# A nanobody against the helices of EngB

The starting design is a 116-residue nanobody set against a helical face of the probable GTP-binding protein EngB from a Leptospiraceae bacterium. All structures and binding effects here are computed, not measured at the bench.

Target: MNPEQAKSSRPPLYLRKASFVGSFPELRLCPRDGLPVVAITGRSNSGKSSLLSALCDRKNLAKASTMPGKTRTINYFRIDGEGAPFYLVDLPGYGYARLAHTERERLRKLIDEFLIGCETMRLLLVVLDARRNPGAEEKSILAHCQDIGRRFLFVRTKWDRLRSGEQRRLRDKWRAEPGTMALSNRTREGVSELLAELRSVVG

Starting nanobody: QVQLQESGGGLVQAGGSLRLSCAASGNTSSIFREGWYRQAPGKEREFVAGILSDLTFYADSVKGRFTISRDNAKNTVYLQMNSLKPEDTAVYYCAALSRSGGSYYWGQGTQVTVSS

Here is the predicted structure of the unmutated complex.
């Protein structure tokens, strides 16, 4: 039996000093103090909340991902530790089957507005279950990022749920497609690579 | 379904100005974001300017010279192009991103030619 240690992994060195800053219903209320921003979004049930909990060592984030009201705002976490401080920003997800059409549109607009207006954003993480192919929402978010010059990285979560043959096939496919990585919170595969990428973009 | 119709293209002298219009019709409530793109002969289509609510954003090559705006009552987006240069010569396309996410609607394009 793998202990809880294998499931939650040791927190990364610099993300161990994460603190919640606040929840903001719109861009104009977000901090504007000049710190670099790494933002996260993803399809509902993609594992975004579990990833945030692992990175920030914040258990409440996993609970929030299953409660649509908790993903209706922009959530800022300040990361202090080795290197310069930065914000890890939890954006709303998309693709919620249970939300009214108007609320789904509002959440998508909030994502797009943040990407336009957050001047210090260095990277957008788009969380997607490794078993799912990118769809129209992912493609439109990526097109938006390309139009406005925002860097992005697909984080393919729940990697441990794939058989090893399928994992090999997908890695071979992704070798020719930059901007994608595999991740499993359970096995810790990909965590060190993600942390290196975060450090690279924030300085 | 959304239909986009550009107008206002033409021939203009370098240093001059031109205003493009993009009228939207059909299910316009499904439009989430609008923008202008352009394609010069032999080149790929490139982003020019976009508008989302009250936020405007521009490609570096046109900042300070082009202004995008929207008249919500007319469902029309405008591109005011000032200080035009020969390298601005292209077919200009209006585009709209749907609220459902994932598809752009495209206009047919309007030609802008800047002579030196």
């Amino acid at each position: 039996m793998n202990p809880e240690q294998a499931k939650s992994s040791r927190p990364p060195l610099y993300l161990r000093k994460a603190s919640f800053v606040g929840s903001f219903p719109e861009l104009r209320l977000c901090p504007r103090d000049g710190l670099p921003v790494v933002a996260i979004t993803g399809r509902s049930n993609s594992g975004k909340s579990s990833l945030l909990s692992a990175l920030c060592d914040r258990k409440n984030l996993a609970k929030a991902s299953t409660m649509p009201g908790k993903t209706r705002t922009i959530n800022y976490f300040r990361i202090d530790g080795e290197g310069a401080p930065f914000y890890l920003v939890d954006l709303p997800g998309y693709g919620y089957a249970r939300l009214a059409h108007t609320e789904r549109e509002r959440l998508r607009k909030l994502i797009d507005e943040f990407l336009i207006g957050c001047e210090t954003m260095r990277l957008l993480l788009v969380v997607l279950d490794a078993r799912r192919n990118p769809g129209a929402e992912e493609k439109s978010i990526l097109a938006h990022c390309q139009d406005i010059g925002r860097r992005f990285l697909f984080v393919r979560t729940k990697w441990d749920r794939l058989r090893s043959g399928e994992q090999r096939r997908l890695r071979d496919k992704w070798r020719a497609e930059p901007g994608t990585m595999a991740l499993s919170n359970r096995t810790r595969e990909g965590v060190s690579e993600l942390l290196a990428e975060l450090r690279s973009v924030v300085g | 379904q959304v239909q986009l119709q550009e107008s206002g293209g033409g021939l203009v002298q370098a240093g001059g100005s031109l205003r493009l219009s993009c009228a939207a019709s059909g299910n316009t409530s499904s439009i989430f974001r609008e923008g202008w793109y352009r394609q010069a002969p032999g080149k790929e289509r490139e982003f020019v300017a976009g508008i989302l609510s009250d936020l405007t954003f521009y490609a570096d090559s046109v900042k300070g010279r082009f202004t995008i705006s929207r008249d919500n009552a007319k469902n029309t987006v405008y591109l005011q192009m000032n200080s035009l240069k020969p390298e601005d010569t292209a077919v200009y396309y209006c585009a709209a991103l749907s609220r459902s996410g994932g598809s752009y609607y495209w206009g047919q394009g309007t030609q802008v030619t800047v002579s030196s």

Numbering is sequential along each chain, with no antibody scheme. In CDR1, Phe32 lies against target Arg108, Lys109 and Asp112, while Arg33 hydrogen-bonds to target His144 and forms a salt bridge with target Asp147. Binder Tyr37, Phe47 and Tyr104 also meet that aspartate. In CDR2, Leu52, Leu55 and Phe57 gather around target Ile116, and in CDR3, Arg99 reaches target Glu105.

Each round edits the best binder so far, called the parent sequence, and is judged against it.

## 1. p.Leu52Phe/p.Leu97Val

The binder with p.Leu52Phe/p.Leu97Val is predicted to bind far less avidly than the parent sequence. Binder Leu52 originally rests against target Asp112, Glu113 and Ile116, while Leu97 only grazes the target. The variant cannot be placed reliably, so neither edit can be singled out. Both are dropped.

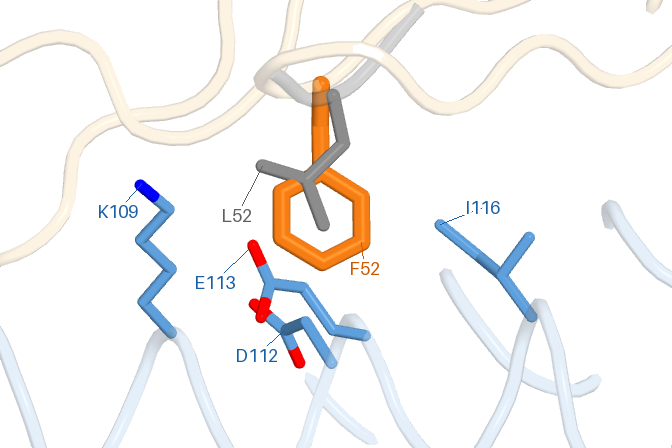
The p.Leu52Phe edit, overlaid on the earlier pose near target Lys109, Asp112, Glu113 and Ile116, with the old side chain gray, the new orange and the target blue. Throughout, dashed lines are the polar contacts of just the one model drawn; the discussion ignores those that don't recur across predictions.

## 2. p.Gly101Ser

Applying p.Gly101Ser yields a tighter predicted binder, which becomes the parent sequence. The glycine brushes target Arg108, Ala136, Glu137 and Ser140, and the serine brushes target Ala136 and Lys139. Such faint contacts do not explain the gain, though replacing a flexible glycine may steady CDR3.

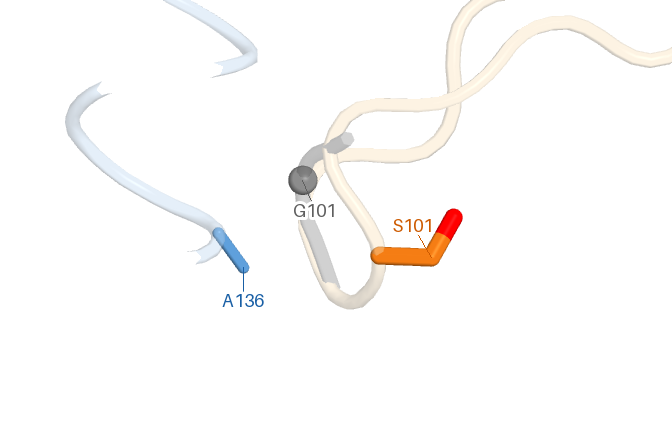
The p.Gly101Ser edit beside target Ala136, with the old binder overlaid on the new pose.

## 3. p.Phe57Asp

Given p.Phe57Asp, expected binding is about unaltered. The aspartate still meets target Ile116 and Ile148 but loses target His144, which binder Leu97 now touches. A charge ordinarily suits isoleucines poorly, so small shifts may compensate, including a new hydrogen bond from binder Ser53 to target Glu113. Phe57 stays.

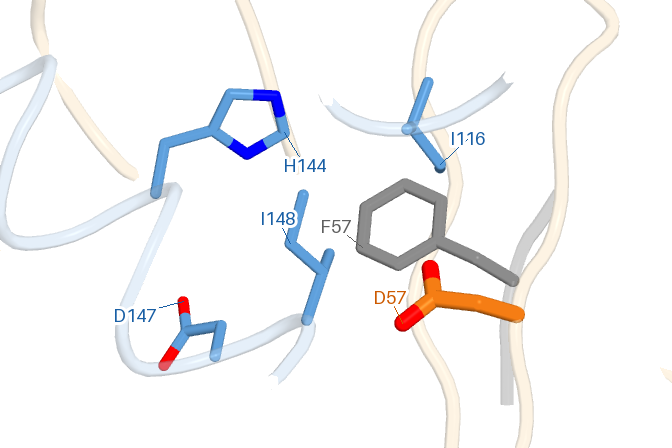
The p.Phe57Asp edit with target Ile116, His144, Asp147 and Ile148.

## 4. p.Leu52Val/p.Ser98Leu

For p.Leu52Val/p.Ser98Leu, the computed verdict is a roughly equivalent binder. The shorter valine gives up target Ile116, and position 98 loses its light touch on target Ser140. New packing by binder Phe32, Leu55 and Leu97 may offset this. Neither edit is kept.

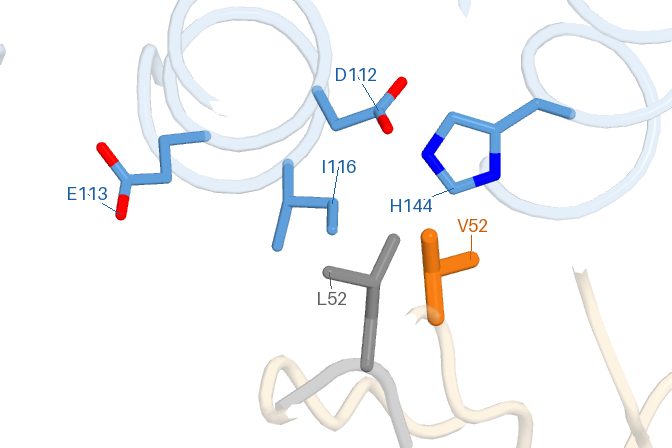
The p.Leu52Val edit with target Asp112, Glu113, Ile116 and His144.

## 5. p.Phe32Tyr/p.Ser53Trp

In predicted binding, the p.Phe32Tyr/p.Ser53Trp variant is improved. Where binder Phe32 only leans on target Asp112, the tyrosine hydrogen-bonds to it and to target Arg108, and packs against target Arg108 and Ser140. Position 53 trades a hydrogen bond to target Lys109 for packing on that lysine and a hydrogen bond to target Asp112.

Rings bearing a polar group plausibly suit this helix, since they can cover long side chains while bonding to charged groups. The two contributions cannot be separated, and both edits are carried forward.

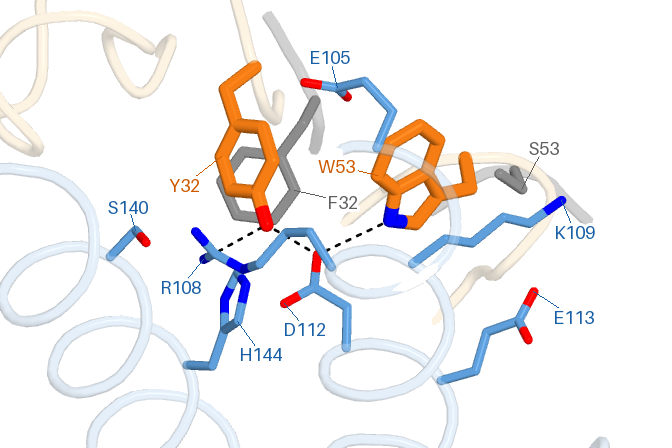
The p.Phe32Tyr/p.Ser53Trp edits among target residues including Arg108, Lys109, Asp112 and Ser140.

## 6. p.Arg33Thr/p.Arg99Thr

With p.Arg33Thr/p.Arg99Thr, the binder is expected to bind far less avidly. In the parent sequence, Arg33 engages target His144 and Asp147, and Arg99 forms a salt bridge with target Glu105. Short, neutral threonines can reproduce neither charge pair, which may be why no dependable pose emerges. Both arginines stay.

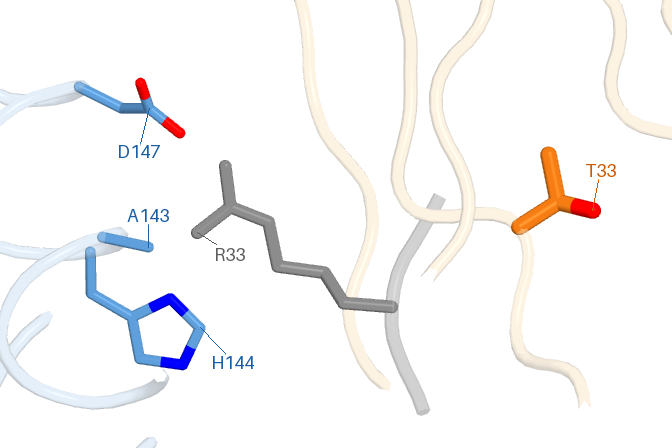
The p.Arg33Thr edit, overlaid on the earlier pose near target Ala143, His144 and Asp147.

## 7. p.Leu97Gly/p.Ser101Tyr

Applying p.Leu97Gly/p.Ser101Tyr yields a much looser predicted binder, which is discarded. Glycine removes the side chain resting on target Ser140, and tyrosine adds bulk where serine skims target Ala136 and Lys139. A cavity or crowding could be responsible, but the variant's placement is too uncertain to tell.

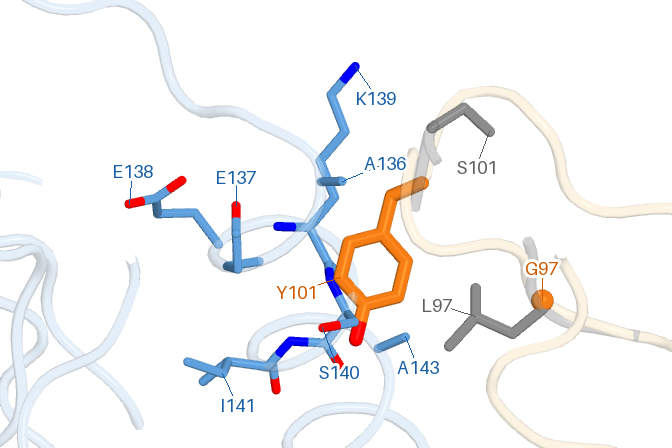
The p.Leu97Gly/p.Ser101Tyr edits, overlaid on the earlier pose along target Ala136 to Ile141 and Ala143.

## 8. p.Ser101Thr/p.Tyr104Gln

Given p.Ser101Thr/p.Tyr104Gln, modelled binding is about the same. Threonine keeps serine's faint contacts. Glutamine loses the tyrosine's packing on target Ala143 and its hydrogen bond to target Asp147, suggesting that these are dispensable. The parent sequence stands.

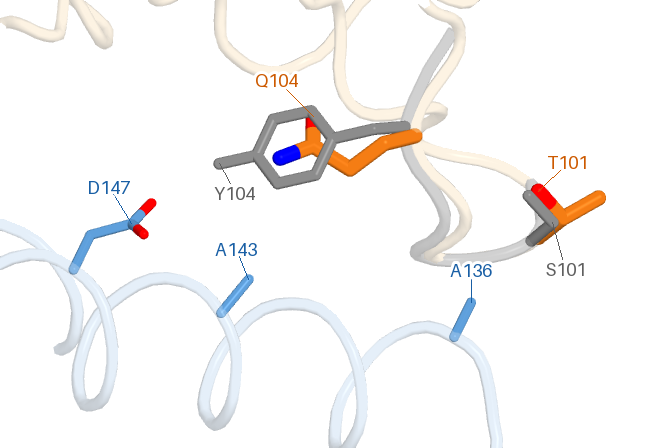
The p.Ser101Thr/p.Tyr104Gln edits with target Ala136, Ala143 and Asp147.

## 9. p.Arg33Ser/p.Leu52Val

For p.Arg33Ser/p.Leu52Val, the predicted verdict is a severely impaired binder with no trustworthy pose. Serine cannot replace the salt bridge to target Asp147, and valine shortens a side chain lying against target Asp112, Ile116 and His144. The arginine's loss is the likelier cause, since round 4 tolerates the valine, albeit in another background. Neither edit is kept.

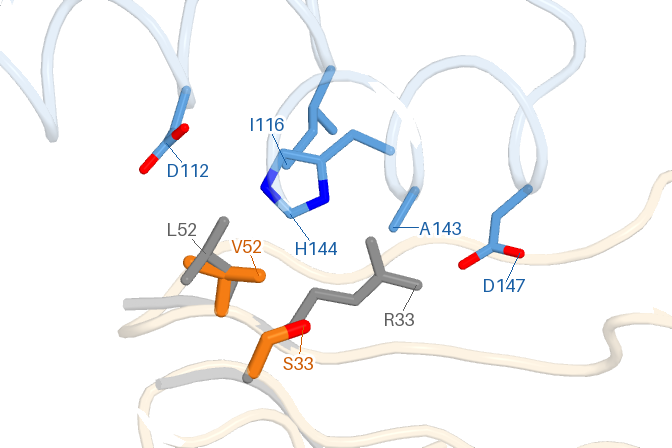
The p.Arg33Ser/p.Leu52Val edits, overlaid on the earlier pose near target Asp112, Ile116, His144 and Asp147.

## 10. p.Leu52Asn/p.Asp54Tyr

In computed binding, the p.Leu52Asn/p.Asp54Tyr variant is greatly impaired. Asparagine loses target Ile116 and only grazes target Asp112 and His144. Tyrosine removes a like charge near target Glu113 but hardly touches it. Polarity at binder position 52 or bulk at 54 may outweigh that relief, and the pair is dropped.

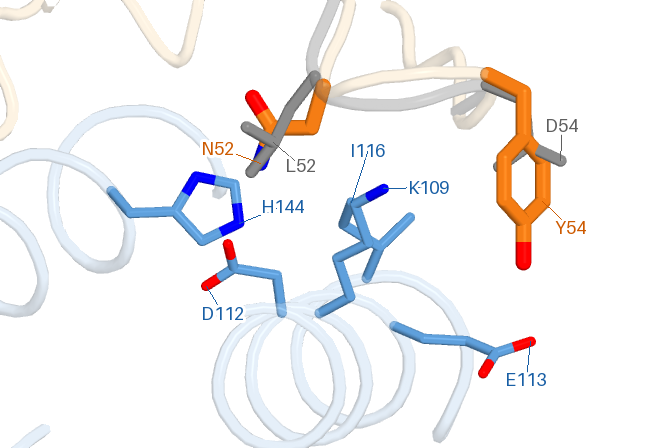
The p.Leu52Asn/p.Asp54Tyr edits with target Lys109, Asp112, Glu113, Ile116 and His144.

## 11. p.Arg33His/p.Phe57Leu

The binder with p.Arg33His/p.Phe57Leu is predicted to bind far less avidly and cannot be positioned with confidence. Position 57, against target Ile116 and Ile148, tolerates even aspartate in round 3. Suspicion therefore falls on the histidine, which is shorter than arginine, mostly uncharged and a poorer partner for target Asp147. The parent sequence stays.

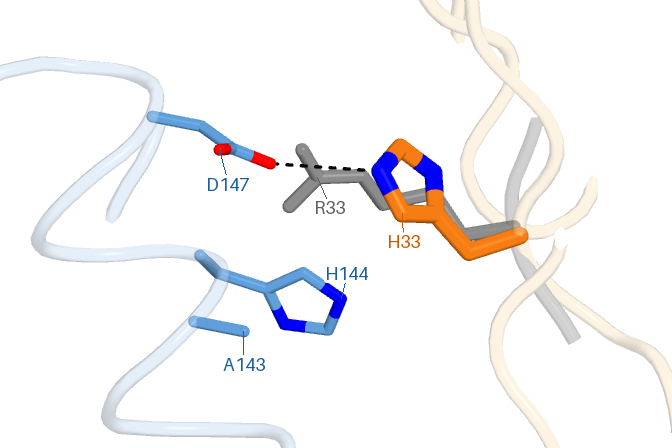
The p.Arg33His edit with target Ala143, His144 and Asp147.

## 12. p.Arg33His/p.Asp54Trp

Applying p.Arg33His/p.Asp54Trp yields a far looser modelled binder, again without a reliable pose. Removing the acid near target Glu113 does not appear to make up for losing the arginine, and the tryptophan may carry its own cost. Both edits are set aside.

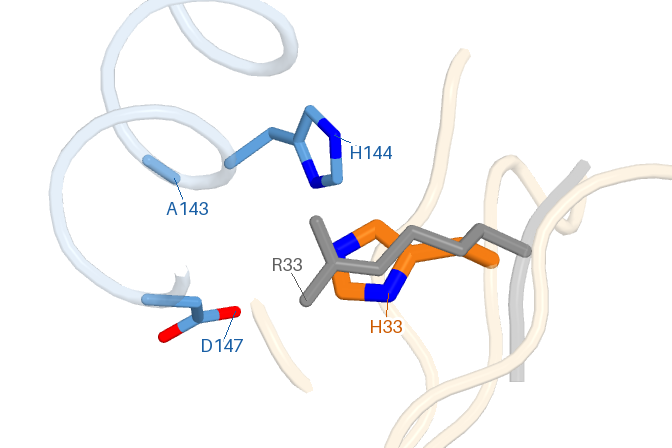
Target Ala143, His144 and Asp147 around the p.Arg33His edit.

## 13. p.Tyr32Arg

Given p.Tyr32Arg, expected binding is essentially unaltered. The tyrosine's hydrogen bonds to target Arg108 and Asp112 disappear, and a positive charge now sits beside Arg108. A new salt bridge with target Glu137 may balance these costs. Tyr32 is retained.

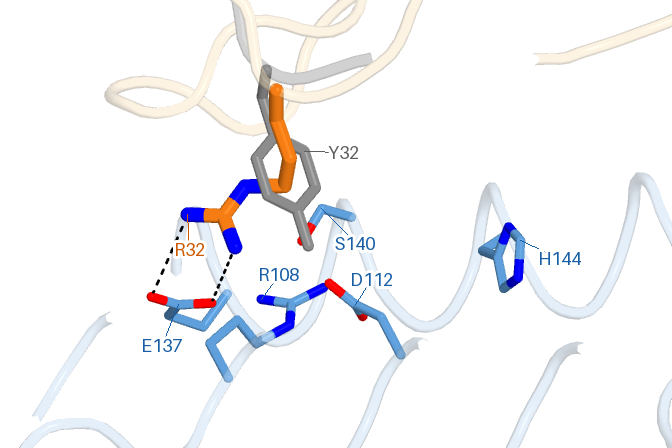
The p.Tyr32Arg edit with target Arg108, Asp112, Glu137, Ser140 and His144.

## 14. p.Ser100Met/p.Ser101Ile

For p.Ser100Met/p.Ser101Ile, the computed verdict is a badly impaired binder. Before and after, both positions skim target Ala136, and 101 also skims target Lys139, so the contacts leave the loss unexplained. Larger hydrophobic side chains may find nowhere to bury themselves here. The serines stay.

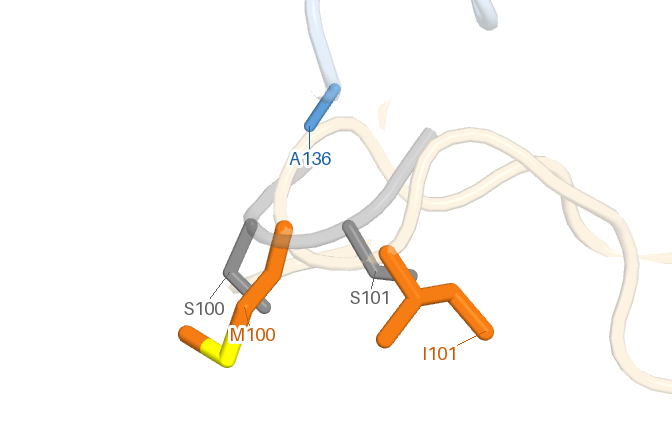
The p.Ser100Met/p.Ser101Ile edits beside target Ala136.

## 15. p.Leu55Ile

In predicted binding, the p.Leu55Ile variant is about unchanged. Either isomer lies against target Glu113 and Ile116, so branching seems to matter little. Elsewhere, binder Asp54 gains a salt bridge with target Lys109, while binder Leu52 leaves target Ile116. The edit is not adopted.

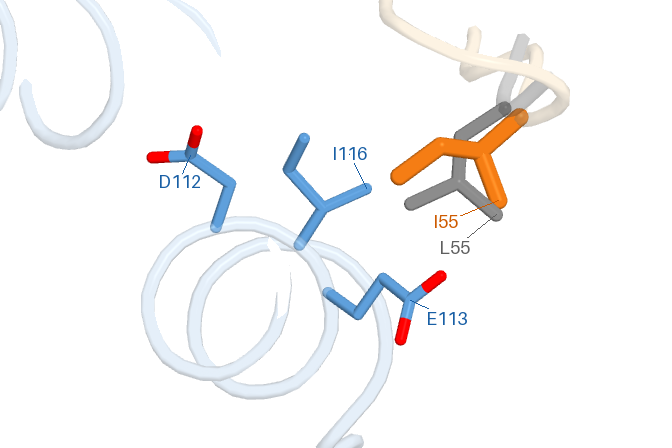
The p.Leu55Ile edit with target Asp112, Glu113 and Ile116.

## 16. p.Ser103Glu/p.Tyr104Phe

With p.Ser103Glu/p.Tyr104Phe, the binder is expected to bind more avidly. Binder Ser103 has no lasting contact, whereas glutamate forms a salt bridge with target Lys139. Phenylalanine keeps the packing on target Ala143 and sheds the hydrogen bond to target Asp147. Binder Asp54 also pairs with target Lys109, and binder Trp53 reaches target Arg108. The added charge pairs are a plausible cause, though neither edit is tested alone. Both are kept.

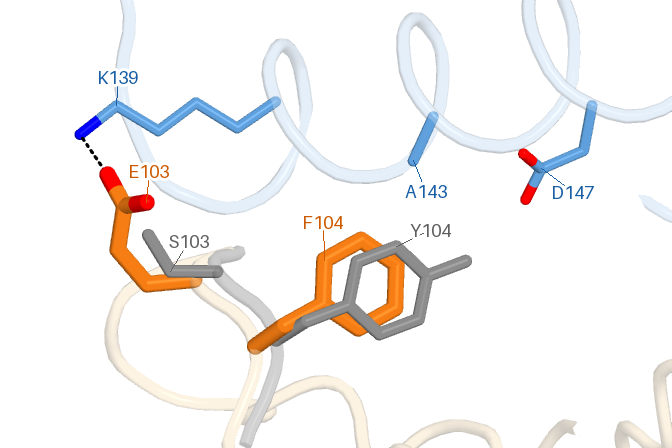
The p.Ser103Glu/p.Tyr104Phe edits with target Lys139, Ala143 and Asp147.

## The resulting design

The best design carries p.Phe32Tyr/p.Ser53Trp/p.Gly101Ser/p.Ser103Glu/p.Tyr104Phe. It is predicted to bind far better than the start, and its interface is modelled with confidence.

Final nanobody: QVQLQESGGGLVQAGGSLRLSCAASGNTSSIYREGWYRQAPGKEREFVAGILWDLTFYADSVKGRFTISRDNAKNTVYLQMNSLKPEDTAVYYCAALSRSSGEFYWGQGTQVTVSS

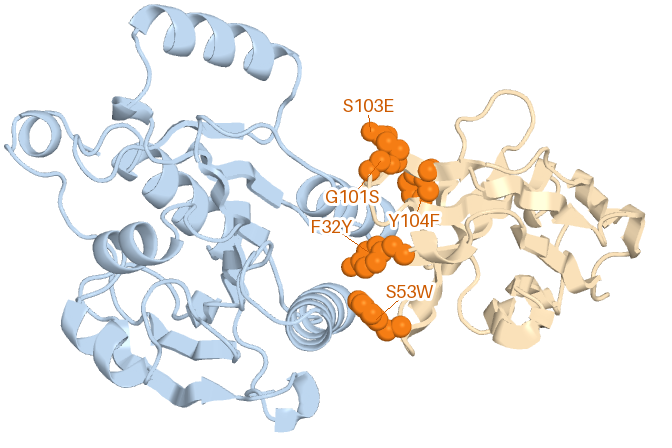
The whole final complex, with the target pale blue, the binder pale orange and side chains that differ from the start as orange spheres.

## What EngB wants from a binder

The predictions favor arginine at binder position 33, facing target His144 and Asp147 with support from binder Tyr37 and Phe47. Every variant lacking it fares far worse, although each also carries a second edit.

They also favor hydrogen-bonding aromatics at binder positions 32 and 53 near target Arg108, Lys109 and Asp112, with arginine tolerated at 32. Aliphatic side chains suit binder positions 52 and 55, and a small polar one suits 101. Complementary charges complete the interface, with binder Asp54, Arg99 and Glu103 meeting target Lys109, Glu105 and Lys139 respectively. Binder positions 57 and 104 are more permissive.

On the evidence of paired edits, the predictions argue against replacing Arg33, shrinking Leu97, putting phenylalanine or asparagine at 52, placing an aromatic at 54, or adding hydrophobic bulk at 100 and 101.